# Mutations in a minibinder against TsaE

The target was the tRNA threonylcarbamoyladenosine biosynthesis protein TsaE from Chloroflexota.

Target sequence: MPILDSRTLEFFSRSAEQTRRLGMRLGSLLEKGDVVWLQGDLGSGKTTLVQGIAQGWGSLDPVTSPTFVIVNMYRRPDQVNLYHLDAYRLQDATEAEDLDMELMLEQGALVVEWPERIAAALPEAYLKINMRWIADEQRGLVLLPQGERYDALIADFRRRVLGG

Starting minibinder sequence: GQREALAADIRFFERYAEEKLQQIADHAGMLTRSQIRLRLKILRQDFKYFIRLAQKKYGFFKYKL

Modelled complex:
Amino acid sequence: MPILDSRTLEFFSRSAEQTRRLGMRLGSLLEKGDVVWLQGDLGSGKTTLVQGIAQGWGSLDPVTSPTFVIVNMYRRPDQVNLYHLDAYRLQDATEAEDLDMELMLEQGALVVEWPERIAAALPEAYLKINMRWIADEQRGLVLLPQGERYDALIADFRRRVLGG
Amino acid sequence: GQREALAADIRFFERYAEEKLQQIADHAGMLTRSQIRLRLKILRQDFKYFIRLAQKKYGFFKYKL
Repeated sequence: MPILDSRTLEFFSRSAEQTRRLGMRLGSLLEKGDVVWLQGDLGSGKTTLVQGIAQGWGSLDPVTSPTFVIVNMYRRPDQVNLYHLDAYRLQDATEAEDLDMELMLEQGALVVEWPERIAAALPEAYLKINMRWIADEQRGLVLLPQGERYDALIADFRRRVLGG
Repeated sequence: GQREALAADIRFFERYAEEKLQQIADHAGMLTRSQIRLRLKILRQDFKYFIRLAQKKYGFFKYKL
């Protein structure tokens, strides 16, 4: 029996371009202090979505990710940055503590892949995005807000994507 | 060979690190001490991860830095 949460959004993207455009709309709505939990298996489209988010944020930096980078920083002219953390690349919880994510959130917004590995170091309010591979370039996205800020963010996002 | 590949990876990381440090230097008058510290912490973690990747890929590093 399906129970539809009025605060939950589900999308089916048919292409990497659509996934990137969804990311762009989301990134344009993110603000300093915002946290996005980005979940999904390898190949679920997380990188494509992050490329869009950084673009919509207004990044001055190209979206590249050398294999040794744990935290990508996407700068804006006003120095309010988007940080993209791949927690899978952290060796243990001590390395998460060393990163000082509180300081990141004082200076910008944070997108975390594999957030479960460091959940204790993250705020309790966040926007969760679950991504899954369907076929070819097709991806499923489920957006679940946690907290008043993210309820408002989802309402704005719904309006931008669904025209409503 | 492996030694040439390792050298190339080291040079790539060196250029990346120089770029990040240069960004800090270019904006030093605009950044707070906390902002500079955060960028340096991030670069340190990138270096630690680079070392682990090199150890896994080439077997040259036996100790953590």

All structures and binding effects described here were predicted by computation, and none was measured.

## Trial 1: L53R

L53R left predicted binding about where it was in the starting design, which remained the parent. L53, in the binder's second helix, had rested against the target's F68, whereas the arginine lay against neighbouring T67. One contact may have compensated for the other, and the position did not appear to require leucine.

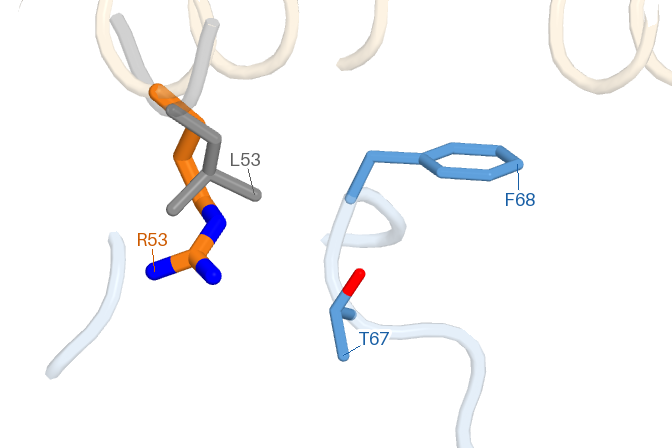
L53R beside target T67 and F68, with the old side chain in gray, the new one in orange and target residues in blue. Throughout, dashed lines are the polar contacts of just the one model drawn; the text goes by what most predictions agree on, which may be fewer bonds.

## Trial 2: Q45R

With Q45R, the modelled interaction was essentially unchanged, and the parent was retained. The glutamine in helix 2 had touched target L99. Arginine kept that contact, reached target I70 and E95, and formed salt bridges with E95 and D98, while binder M30 met target Q79. A positive charge looked suited to this acidic patch, so the contacts did not explain the lack of benefit.

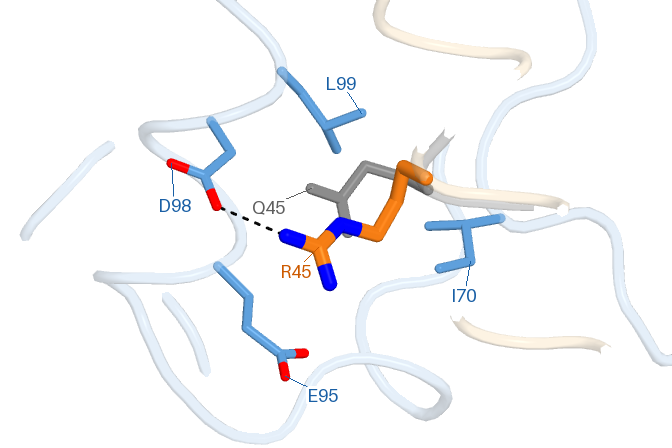
Q45R with target residues I70, E95, D98 and L99.

## Trial 3: Y16N

Y16N made no appreciable difference to predicted binding and was not carried forward. The tyrosine in helix 1 had lain against F68 and V69 in a target loop. Asparagine offered less surface to such nonpolar residues, but the variant's placement was too uncertain to show what became of the contacts.

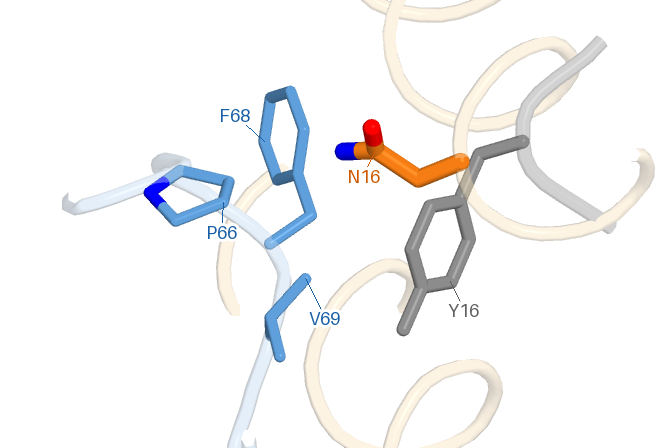
Y16N near P66, F68 and V69 of the target.

## Trial 4: R39H

R39H weakened the modelled interaction, so arginine stayed. From helix 2, R39 had leaned on target M73 and hydrogen-bonded to target Q79. No reliable arrangement emerged for the variant, although a plausible reading was that the shorter, mostly neutral histidine could not replace those contacts.

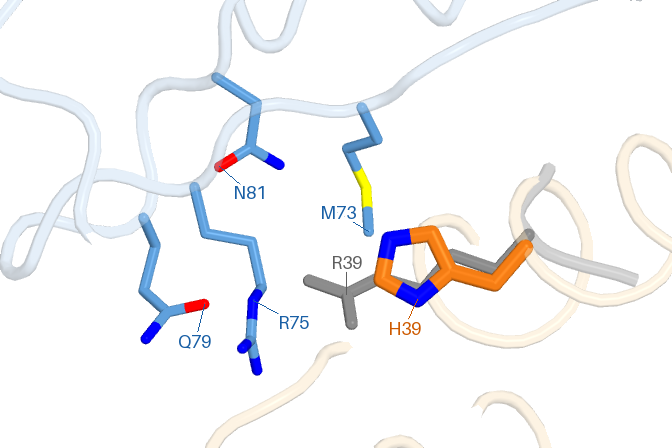
R39H and the target's M73, R75, Q79 and N81.

## Trial 5: Q23H+Q35H

Predicted binding held steady with Q23H+Q35H, and neither mutation was kept. In the parent, Q23 of helix 1 had contacted target R75, and Q35 of helix 2 had contacted target Q107. Where the histidines sat against the target was uncertain, and their individual effects could not be separated.

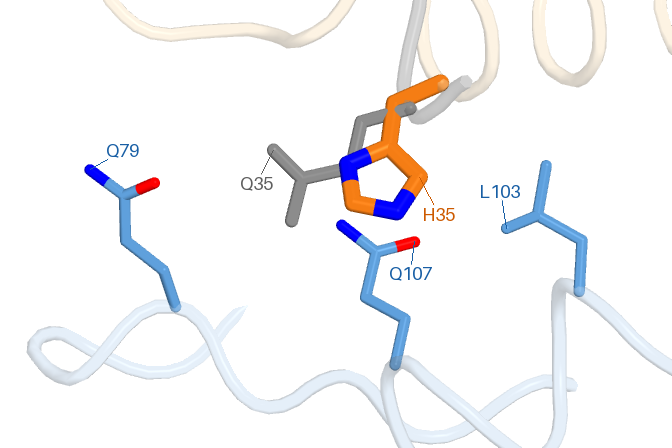
Q35H with target Q79, L103 and Q107.

## Trial 6: F12A

F12A made predicted binding stronger, and this variant became the parent. The phenylalanine in helix 1 had covered target P66 and F68, whereas alanine only grazed F68. Lost contact did not by itself account for a gain. Since binder F13, Y16, Y49, F50 and L53 also gathered around target F68, removing a bulky ring may have eased crowding there.

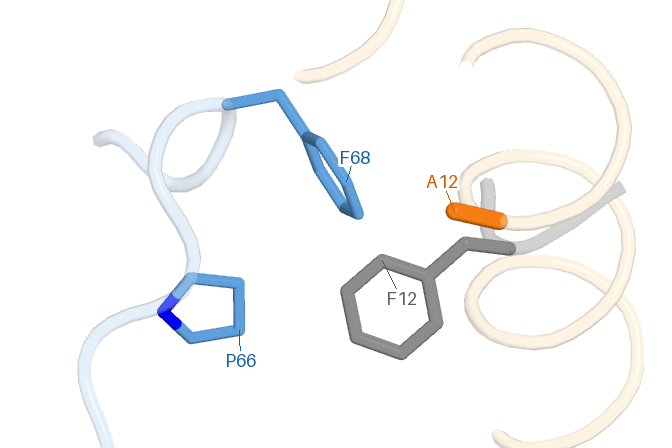
F12A beside the target's P66 and F68.

## Trial 7: S34M

Adding S34M to the F12A parent had little effect on the modelled interaction, and serine was retained. Near the start of helix 2, S34 had touched target L103 and hydrogen-bonded to target Q107. Methionine preserved the L103 contact without the hydrogen bond, and binder Q45 gained contact with target E95. Any advantage of a nonpolar side chain beside leucine may have been offset by the polar contact given up.

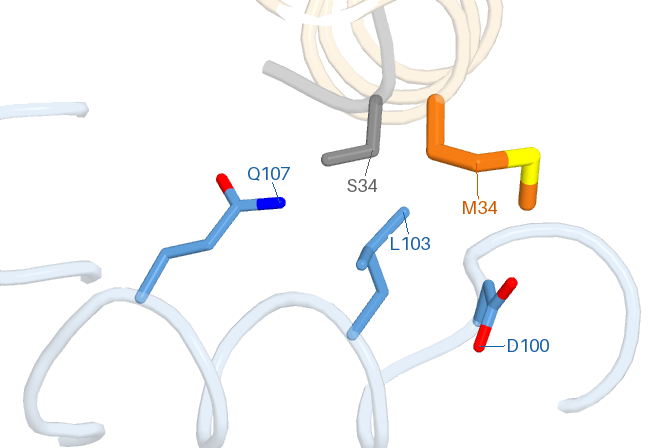
S34M with D100, L103 and Q107 of the target.

## Trial 8: R52E

The modelled interaction became weaker with R52E, which was set aside. The arginine in helix 2 had formed a salt bridge with target E95, hydrogen-bonded to the backbone of target R89 and lain along target Q91. Glutamate engaged only Q91, through packing and a hydrogen bond. The charge reversal probably hurt by removing the other interactions and bringing an acid near E95.

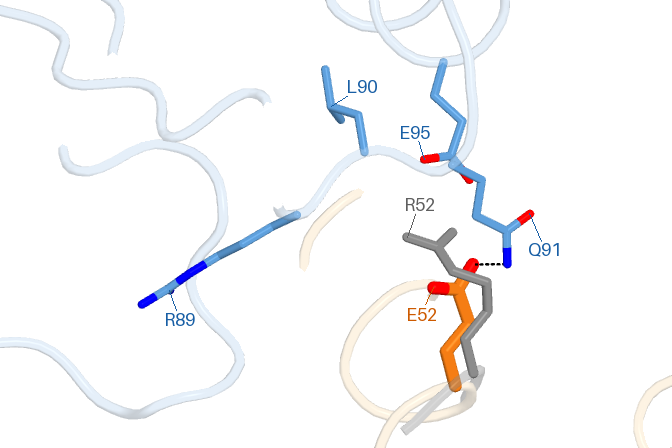
R52E among target residues R89, L90, Q91 and E95.

## Trial 9: F13G+R39I

F13G+R39I gave far weaker predicted binding, and the parent stood. Binder F13 had packed against target F68, and binder R39 had engaged target M73 and Q79. The variant could not be positioned reliably. Glycine may have removed useful packing and loosened helix 1, while isoleucine lacked arginine's hydrogen-bonding groups. A cost at position 39 would agree with R39H, but the loss could not be divided between the two mutations.

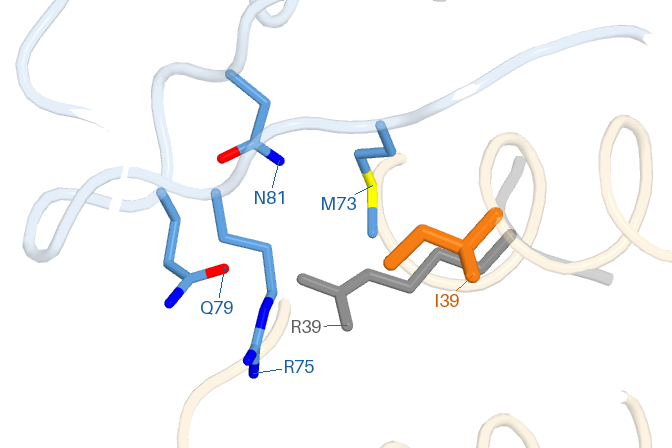
R39I, with the variant laid onto the parent's pose, near target M73, R75, Q79 and N81.

## Trial 10: D46N

D46N made the modelled interaction far stronger and joined F12A in the parent. The aspartate in helix 2 had touched target V69 and hydrogen-bonded to the backbone of target I70. Asparagine did the same and also bonded to the backbone of V71, in a target strand.

A charged aspartate side chain can only accept hydrogen bonds, whereas the similarly sized asparagine can both accept and donate them. The amide probably matched this exposed backbone better, and it may also have avoided the cost of burying a charge among nonpolar residues.

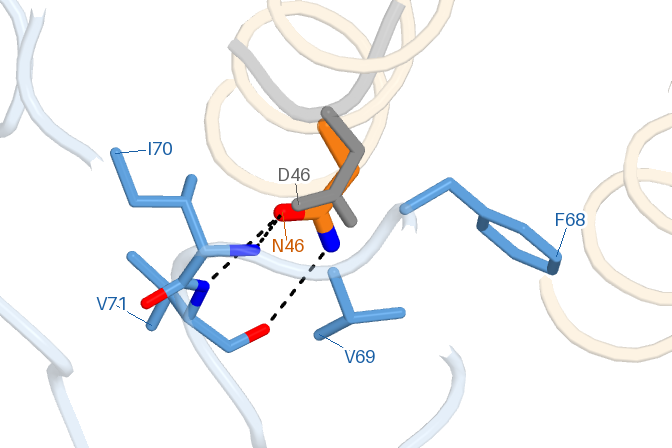
D46N alongside target F68, V69, I70 and V71.

## Trial 11: Y49W

Y49W produced weaker predicted binding than the F12A+D46N parent and was dropped. The tyrosine in helix 2 had sat against target F68, I70 and R89. Tryptophan retained these partners, added target V69 and hydrogen-bonded to the backbone of target T67. The contacts alone did not explain the decline, though the larger ring may have fitted with some strain.

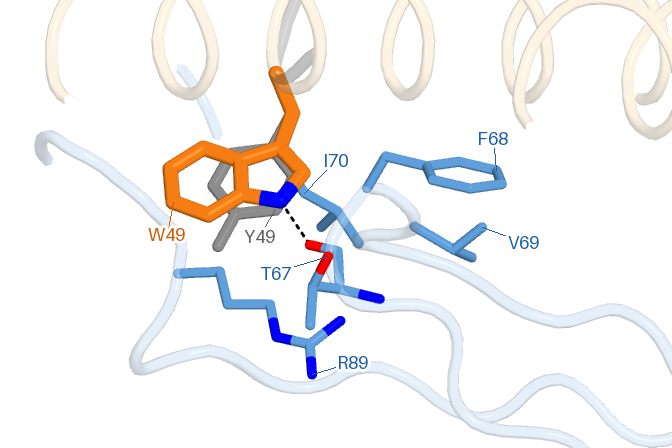
Y49W with the target's T67, F68, V69, I70 and R89.

## Trial 12: M30R+R37V

M30R+R37V left the modelled interaction much as it was, and the parent did not change. Binder M30 in helix 1 had only brushed target Q79, as had binder R37 in helix 2 with target L103. Neither replacement made a lasting contact, consistent with both positions lying at the margin of the interface.

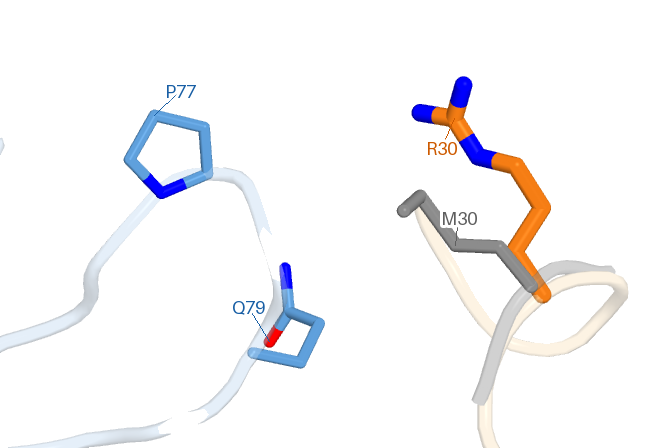
M30R near target P77 and Q79.

## Trial 13: L38F

Predicted binding was far weaker after L38F, so leucine was kept. L38 in helix 2 had nestled against target Y83, L103 and M104, and phenylalanine met the same residues. Nearby, however, binder S34 lost its hydrogen bonding to target Q107, and binder Q35 lost its packing there. Gains elsewhere, between binder A12 and target F68 and between binder K41 and the backbone of target D98, did not compensate. The ring was probably too bulky for this hydrophobic site and displaced the start of helix 2.

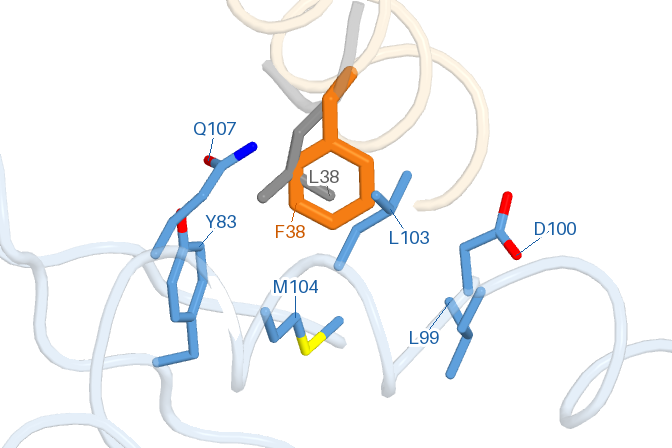
L38F with target Y83, L99, D100, L103, M104 and Q107.

## Trial 14: K56R

K56R was neutral for predicted binding and was not adopted. Neither lysine nor arginine at this position late in helix 2 held a persistent contact with the target. Exchanging one positive side chain for another away from the interface presumably altered little.

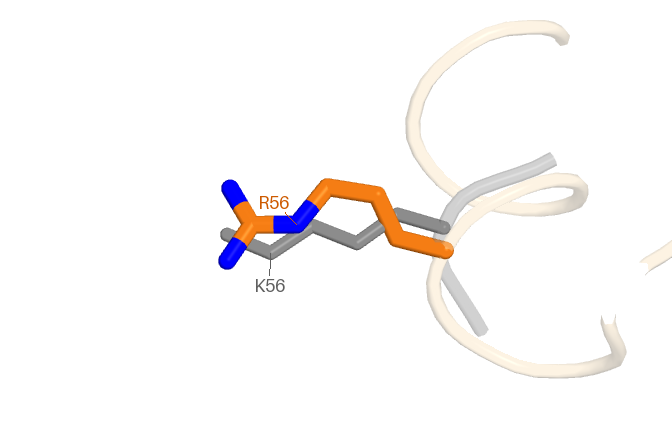
K56R, with no target residue near enough to be drawn.

## Trial 15: R37K

With R37K, the modelled interaction stayed level with the parent's, and arginine remained. Its glancing contact with target L103 gave way to a lysine with no regular partner. Like the earlier pair containing R37V, this suggested that binder position 37 contributed little.

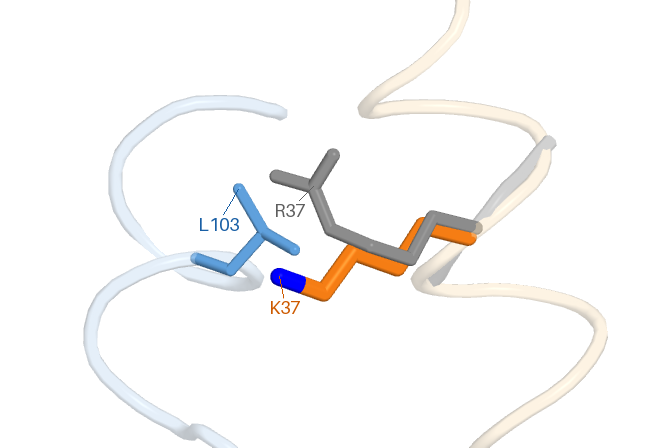
R37K beside the target's L103.

## Trial 16: H27E+Y49E

H27E+Y49E strengthened predicted binding, and both mutations were carried forward. In helix 1, H27 had scarcely reached target R75, whereas E27 formed a salt bridge with it and a hydrogen bond to target Q79. In helix 2, E49 preserved the tyrosine's packing against target F68, I70 and R89 and added a salt bridge with R89.

Elsewhere, binder Q23 gained a hydrogen bond to target D61, binder K41 bonded to the backbone of target D98, and binder Q45 met target I70. Binder L31 lost contact with target Q79, and binder S34 no longer bonded to target Q107. Pairing glutamates with the target's arginines was a likely source of the improvement, but neither mutation was tested alone.

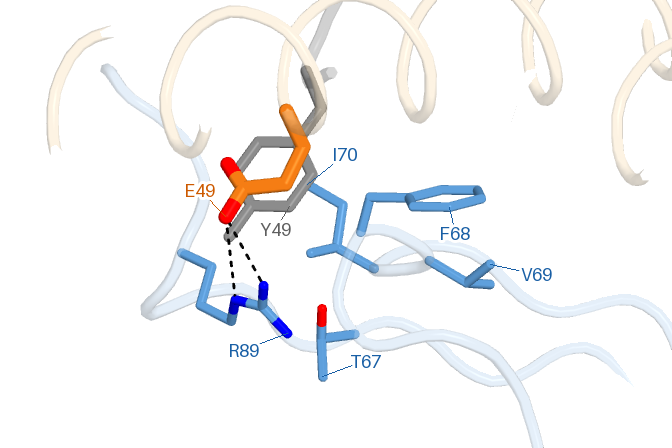
Y49E with target residues T67, F68, V69, I70 and R89.

## The design carrying F12A+H27E+D46N+Y49E

The best design of the series carried F12A+H27E+D46N+Y49E. Its predicted binding was far stronger than that of the starting design, and its interface was modelled with confidence.

Final sequence: GQREALAADIRAFERYAEEKLQQIADEAGMLTRSQIRLRLKILRQNFKEFIRLAQKKYGFFKYKL

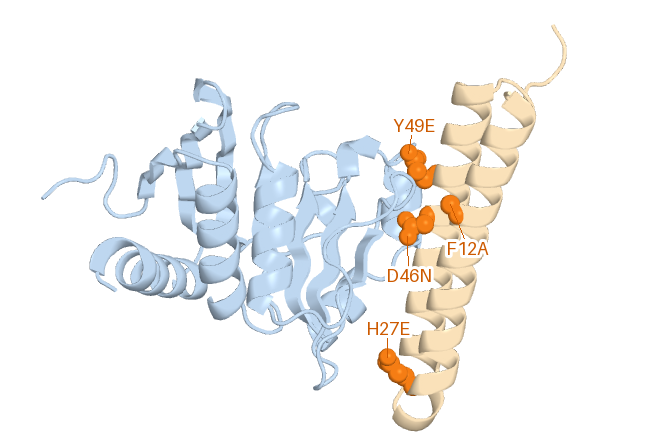
The whole final complex, with the target in pale blue, the binder in pale orange and the side chains that differ from the start as orange spheres.

## What the predictions favored against TsaE

The predictions favored a binder that covered two nonpolar areas. Binder L38 and I42 supplied aliphatic side chains to the patch formed by target V71, Y83, L103 and M104, while binder F13, Y16, F50 and L53 surrounded target F68. The latter group had some latitude, since Y16N and L53R were tolerated and alanine outperformed phenylalanine at nearby position 12. Between these areas, the clearest gain came from a neutral amide at binder position 46, bonded to the backbone of target I70 and V71.

Around this core, the predictions favored glutamates at binder positions 27 and 49, taken together, opposite target R75 and R89. Arginine was preferred to histidine at binder position 39, beside target M73, and to glutamate at position 52. The latter preference was tested only in an earlier parent, and in the final complex binder R52 lay near the like charge of target R89 while binder K48 paired with target E95.

The changes to avoid, by these predictions, were larger aromatic side chains at binder positions 38 and 49, a return to aspartate at 46, and the combined loss of F13 and R39. Mutations at binder positions 30, 34, 37 and 56 made little difference, and extra contacts alone were no guarantee of improvement. The modelled interaction was strongest with side chains that appeared to fit the available space and to complement the target's backbone and charges.